# Design review: a nanobody against an Acuticoccus gene transfer agent family protein

The target is a gene transfer agent family protein from Acuticoccus, possibly a single domain of it: MKHFFGDGEYEFALTLSLIEEIERQTDLGLPSLARSLLADSWRARDVKTILRLSLVGGGLDPERATSIIEAYMLPTGLTKCALIALVTLSDLMGAVDDDDTEEVPA

The starting nanobody, numbered sequentially along its chain: QVQLVESGGGLVQAGGSLRLSCVVSGSISSLYLDGWYRQAPGKQRELVAAIASNDKTLYVDSVKGRFTISKDNAKKTVYLQMNSLKPEDTADYFCNLFDLGRRPSNVWGQGTQVTVSS

Predicted starting complex, target first:
């Protein structure tokens, strides 16, 4: 998803390998992370990891993604950052779990 | 089955107001995220506003201060109040429900067209 963050509009997206890296760094699966974000039981470090790797998936190089998160996560506000992370995860999870909907290309 | 039905779209003059409604039918869990998205011709679908089951809200900067997302749990309805409408708000508006229940799911409505004339 595209969202204004800090100094500009950025793409927040994840590849499978970036999802695996989030799981490695947080020691949590995506459904557990999404649940923590909705239940207000999230850790700031996990929100940071999700957003940083989402910026990489959206096309930023890792150093620039790190610089943007370090500069803007706190000024944006941690609750807003948690919601941005949640929306990003929700985009990934929806299409897989909607098995009764007519979404098949053919 | 969970279904979403949007209403409230239409043609409005710049500076005008509309209220979109999204009625949720079916069973949803206590952990969910409702969102309004929009898609203008030739553009990707983009988030407009979201409201979580804990009542926390997120707005994109282009609508902040003009749009308000809210919900009525008794009516199972999510609203988008759109004030000070601009021609660039012209799009199809879609309701989305991400429900974390026992099995995570994501459901979309069919959309409602909003056209803002100058």
């Amino acid at each position: 998803m595209k969202h204004f963050f800090g100094d500009g509009e950025y793409e927040f997206a994840l590849t499978l390998s970036l999802i695996e890296e989030i799981e490695r760094q947080t020691d949590l699966g995506l459904p557990s992370l999404a649940r923590s974000l909705l239940a207000d039981s999230w850790r700031a470090r996990d929100v940071k990891t999700i957003l940083r790797l989402s910026l990489v998936g959206g096309g930023l190089d890792p150093e620039r993604a790190t610089s943007i998160i370090e500069a803007y996560m706190l000024p944006t506000g941690l609750t807003k950052c948690a919601l941005i992370a949640l929306v990003t995860l929700s985009d990934l999870m929806g299409a897989v779990d909607d098995d009764d909907t007519e979404e098949v290309p053919a | 089955q969970v279904q979403l039905v949007e209403s409230g779209g239409g043609l409005v003059q710049a500076g005008g107001s509309l209220r979109l409604s999204c009625v949720v039918s079916g069973s949803i869990s206590s952990l969910y995220l409702d969102g309004w998205y929009r898609q203008a011709p030739g553009k990707q679908r983009e988030l407009v506003a979201a409201i979580a089951s804990n009542d926390k809200t997120l707005y994109v900067d282009s609508v902040k201060g003009r749009f308000t997302i809210s919900k009525d749990n008794a009516k199972k309805t999510v609203y988008l109040q759109m004030n000070s409408l601009k021609p660039e708000d012209t799009a199809d508006y879609f309701c989305n429900l991400f429900d974390l229940g026992r099995r995570p799911s994501n459901v979309w409505g069919q959309g409602t067209q909003v056209t803002v004339s100058s």

All structures and outcomes here are computed predictions, and none has been confirmed by experiment.

1. L33T, in the binder's CDR1, is predicted to be strongly deleterious. Leucine rests against target L86 and V87, whereas threonine only grazes target L38 and L86. A short side chain that branches at its beta carbon, right beside the backbone, may be unable to reach across this hydrophobic surface.

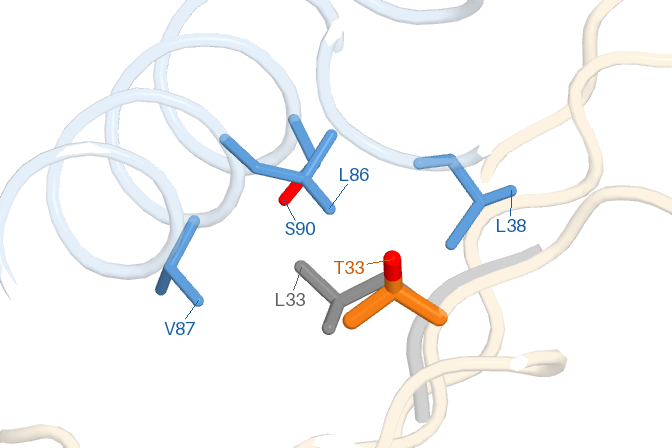
Close-up of L33T, with the old side chain in gray, the new one in orange, and target L38, L86, V87 and S90 in blue. Dashes in these pictures mark polar contacts in a single prediction; the discussion ignores those that don't recur across predictions.

2. With L58F in CDR2, the variant ranks far lower than the starting design. Leucine nestles among target K80, L83 and I84, but phenylalanine finds no lasting contact, and binder L33 and K56 lose target V87 and L83, respectively. The rigid ring probably fits poorly here, despite being hydrophobic.

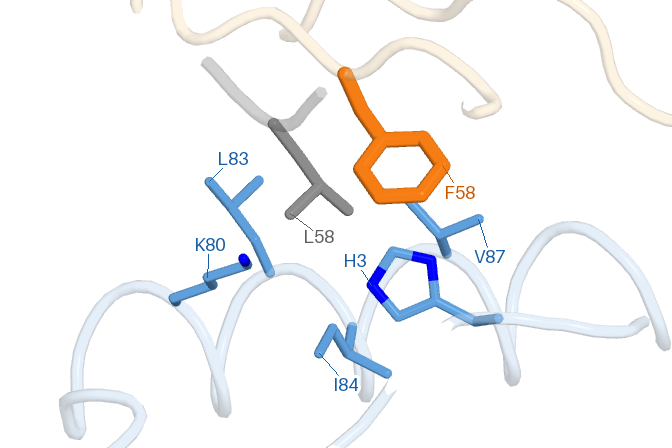
L58F with target H3, K80, L83, I84 and V87.

3. S105K, in CDR3, is predicted to be neutral. The serine has no consistent partner, while lysine forms a salt bridge with D100 in the target's acidic tail. An exposed charge pair may gain little over contact with water, and the starting design remains the running best.

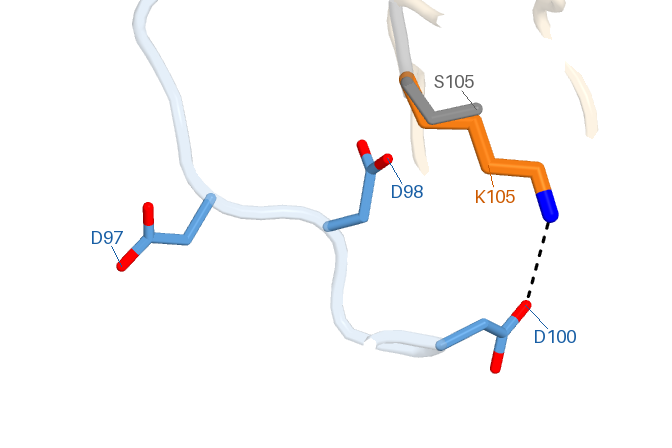
S105K with target D97, D98 and D100.

4. The CDR3 substitution N106M is predicted to be tolerated, without improvement. Asparagine hydrogen-bonds to the backbone of target S90 and lies against G94. Methionine gives up the bond but stays against both residues, which may compensate.

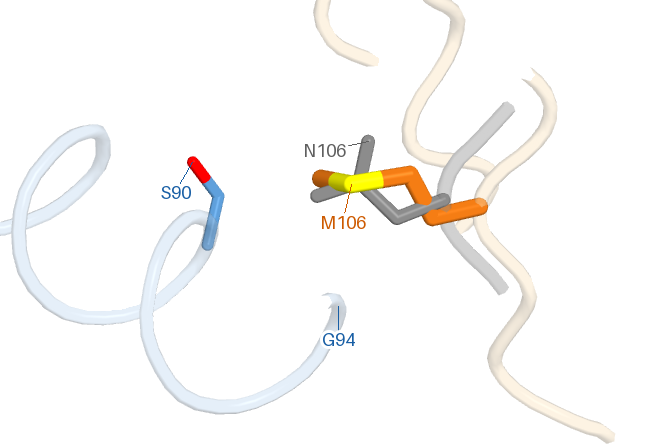
N106M with target S90 and G94.

5. S105A is predicted to be beneficial and becomes the running best. Alanine only brushes target D97, so the gain is probably indirect, perhaps a resettling of CDR3. Binder F98 adds hydrophobic contacts with target L38 and L86, and binder L100 takes over target M93 from binder P104. Meanwhile, binder L31 loses target R35, and binder N54 loses its hydrogen bond to target D40.

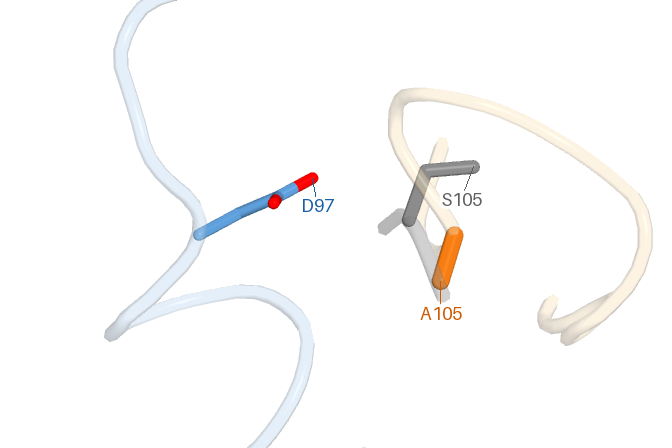
S105A with target D97.

6. Added to the S105A design, N54S in CDR2 ranks about level. Asparagine and serine both make only glancing contact with target D40, so shortening the polar side chain appears to sacrifice little.

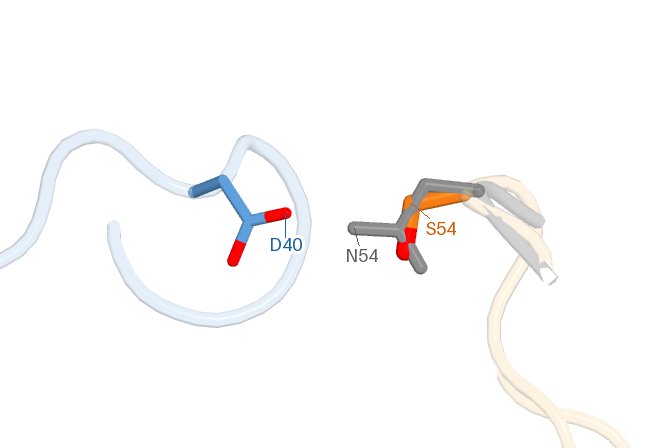
N54S with target D40.

7. F98S, in CDR3, is predicted to be severely damaging. The phenylalanine spans target A34, L38, L86, S90 and M93, joining two helical stretches. Serine retains just a faint contact with S90 and presumably leaves this largely hydrophobic patch unfilled.

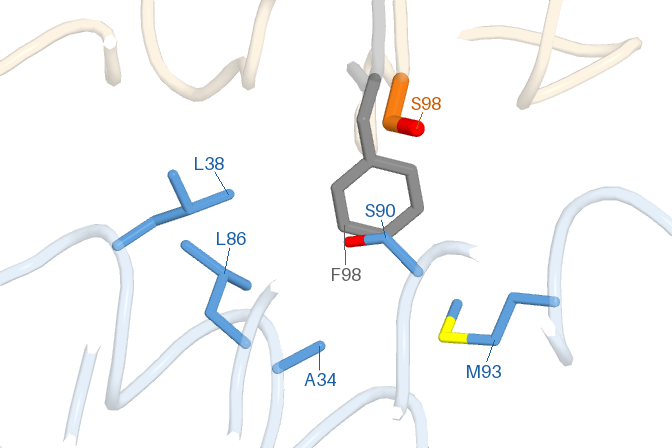
F98S with target A34, L38, L86, S90 and M93.

8. L100P, also in CDR3, is predicted to be neutral. Proline keeps the leucine's contacts with target A34, R35 and L38 but loses M93, and binder F98 parts from target L38. The loop apparently accepts a compact, rigid residue that covers most of the same surface. Leucine stays in the running best.

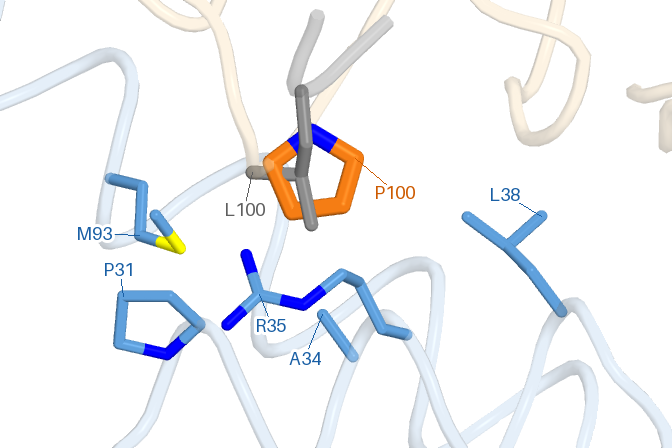
L100P with target P31, A34, R35, L38 and M93.

9. N106L ranks lower than the running best. Leucine still meets target G94 but loses the asparagine's hydrogen bond to the S90 backbone. Binder L58 and Y59 also lose target H3, and binder F98 loses target A34. Methionine lacks that bond too, yet keeps contact with S90, so the less flexible leucine may simply fit worse. The comparison is imperfect because only this variant includes S105A.

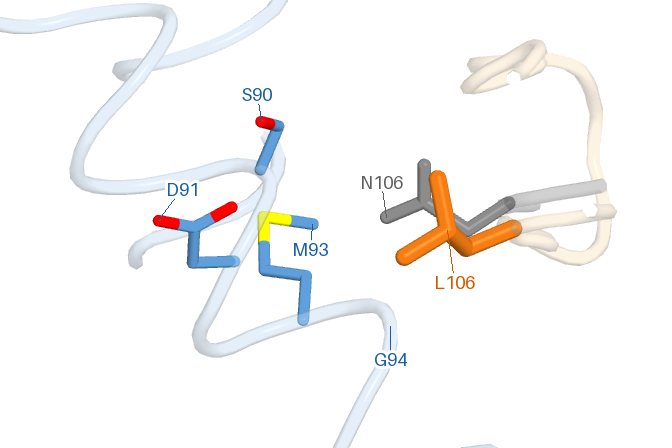
N106L with target S90, D91, M93 and G94.

10. F98I is predicted to be highly deleterious. Isoleucine holds target S90 but lets go of A34, L38, L86 and M93. Binder N106 also loses its bond to the target backbone, and binder L47 loses target V87. Together with F98S, this suggests that the site needs the breadth of the ring as well as its hydrophobicity.

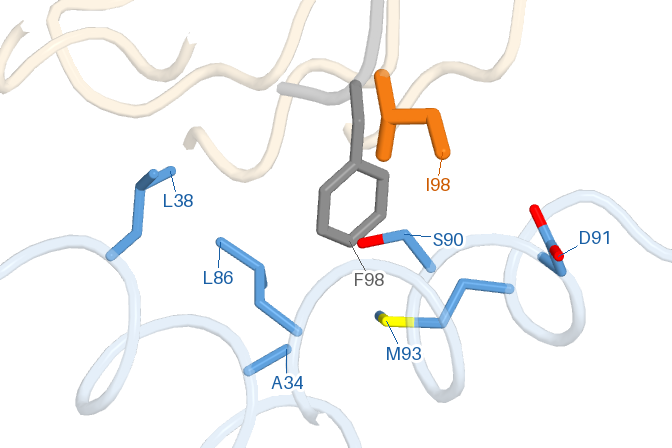
F98I with target A34, L38, L86, S90, D91 and M93.

11. The A105H variant ranks lower. Histidine trades the alanine's light touch on target D97 for no persistent contact. Binder F98 loses target A34 and L38, and binder Y59 loses its backbone bond to target H3. New hydrogen bonds from binder N54 and G101 do not make up the difference. As with S105A, this position seems to act through the seating of CDR3.

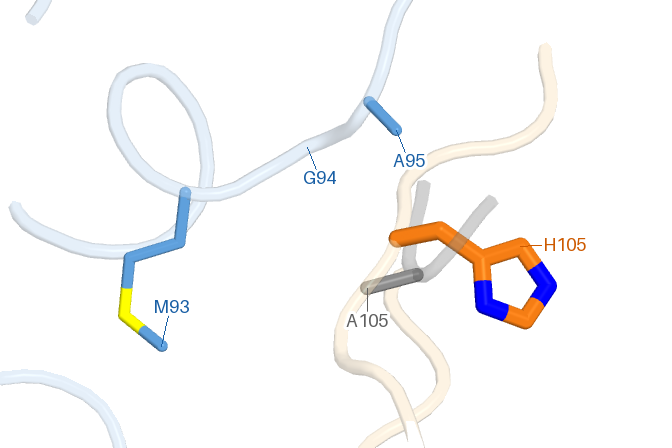
A105H with target M93, G94 and A95.

12. S53G, in CDR2, is predicted to be damaging. Serine only skims target L38, and glycine has no regular partner, a difference too small to explain the result. Glycine might loosen the loop, but that is conjecture.

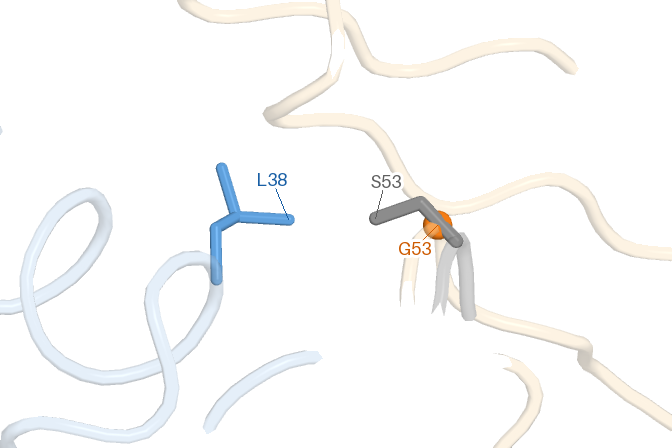
S53G with target L38.

13. L33I ranks far lower than the running best. Isoleucine keeps target L86 but loses V87, and the nanobody shifts on the target. Binder L31, L47 and F98 lose target A39, V87 and A34, respectively, although hydrogen bonds form elsewhere. Isoleucine matches leucine in size and shares threonine's beta branch, which points to shape as the likely problem.

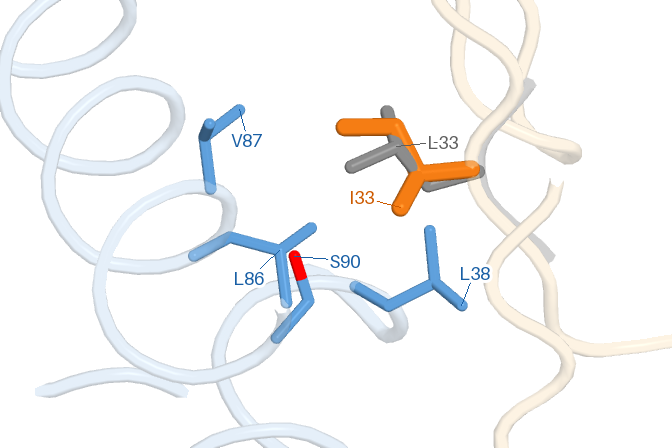
L33I with target L38, L86, V87 and S90.

14. N54D is predicted to be deleterious. An uncharged amide at the fringe of target D40 becomes a carboxylate near that same acidic residue, and binder L58 loses target H3. Since uncharged serine is tolerated here, electrostatic repulsion is the likeliest cause.

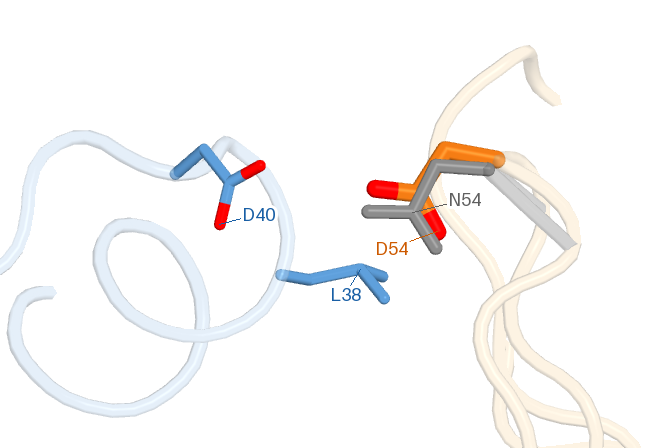
N54D with target L38 and D40.

15. A52T, in CDR2, is predicted to be advantageous and joins S105A in the running best. Alanine lightly touches target L83, and threonine extends that light contact to L86. The larger side chain may fill a little space beside the helix, though such marginal contacts explain the gain only weakly.

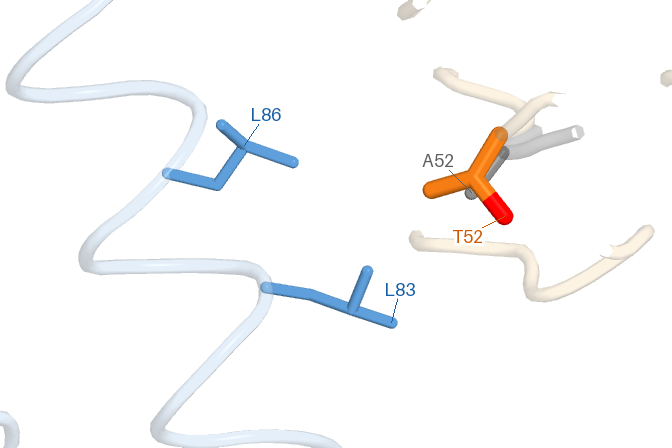
A52T with target L83 and L86.

16. On the design carrying A52T and S105A, N54T is predicted to be neutral and is not kept. Asparagine grazes target L38 and D40, while threonine hydrogen-bonds to D40. The bond brings no evident gain, possibly because it merely replaces bonds to water.

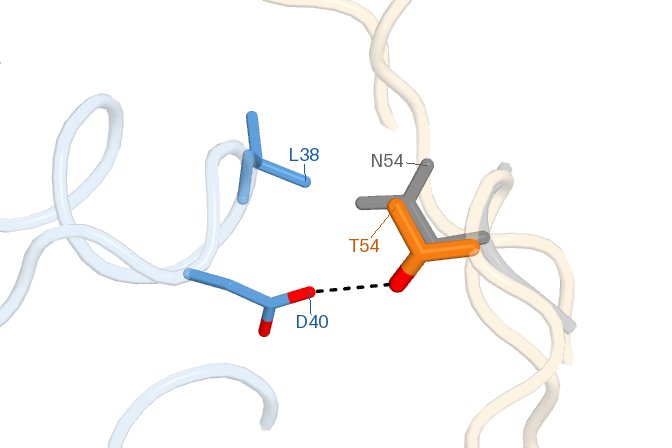
N54T with target L38 and D40.

17. L33K is predicted to be tolerated, leaving the running best unchanged. Lysine stays against target L86 and loses V87, while binder Y37 gains contact with target D91. The long, unbranched stem of lysine can plausibly stand in for leucine, and contact with V87 from this position appears dispensable.

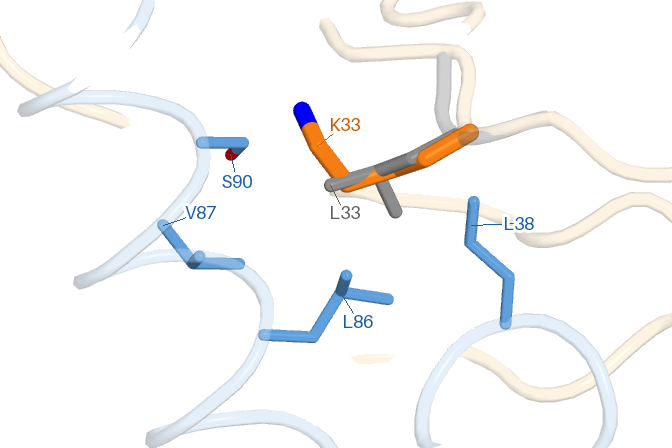
L33K with target L38, L86, V87 and S90.

18. L33I, now in the presence of A52T, is predicted to be strongly damaging. Isoleucine again keeps target L86 and loses V87. Binder L31 loses target A39, and binder L58 and Y59 lose target H3, while new contacts with target L38 and R35 fail to compensate. Because lysine gives up V87 harmlessly, the penalty more likely comes from beta branching disturbing the surrounding interface.

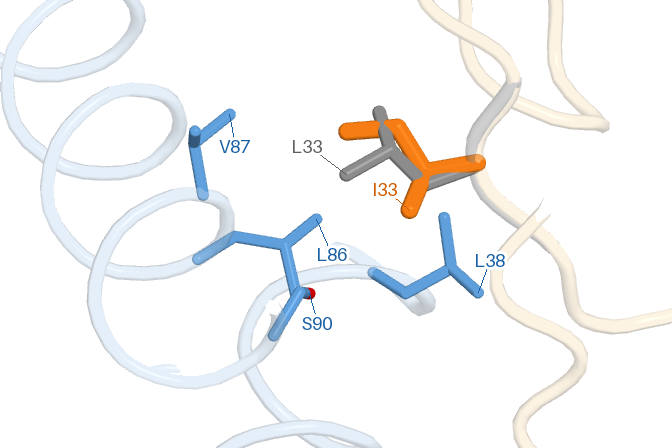
L33I with target L38, L86, V87 and S90.

The best design overall carries A52T and S105A, ranks higher than the start, and has a confidently predicted interface: QVQLVESGGGLVQAGGSLRLSCVVSGSISSLYLDGWYRQAPGKQRELVAAITSNDKTLYVDSVKGRFTISKDNAKKTVYLQMNSLKPEDTADYFCNLFDLGRRPANVWGQGTQVTVSS

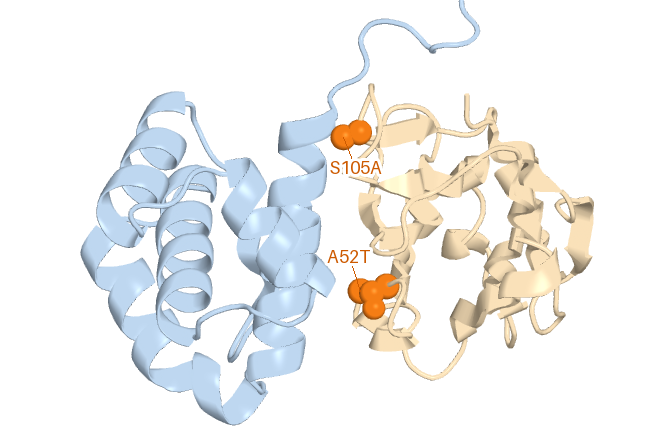
The whole final complex, with the target in pale blue, the binder in pale orange, and the side chains changed by A52T and S105A as orange spheres.

The predictions favor a binder that covers the hydrophobic helical surface around target A34, L38, L83, I84, L86, V87 and M93. Binder positions 98, 58 and 33 appear to carry this interface. Position 98 does best with a broad aromatic ring, position 58 with leucine, and position 33 with leucine or lysine, both of which reach target L86 without a beta branch. Leucine or proline at binder 100 covers target A34, R35 and L38. The final model also has a salt bridge from binder K56 to target D40, and hydrogen bonds from binder Y37 to target D91 and from the binder Y59 backbone to target H3, though no variant substitutes these residues.

Around that core, the predictions favor a binder with threonine at 52, serine at 53, an uncharged polar residue at 54, alanine at 105, and asparagine or possibly methionine at 106. They disfavor serine or isoleucine at 98, phenylalanine at 58 and beta branching at 33 most strongly. Glycine at 53, a negative charge at 54, histidine at 105 and leucine at 106 also rank lower. An added salt bridge or hydrogen bond at the rim brings no predicted gain by itself, so preserving the fit of the hydrophobic core comes first.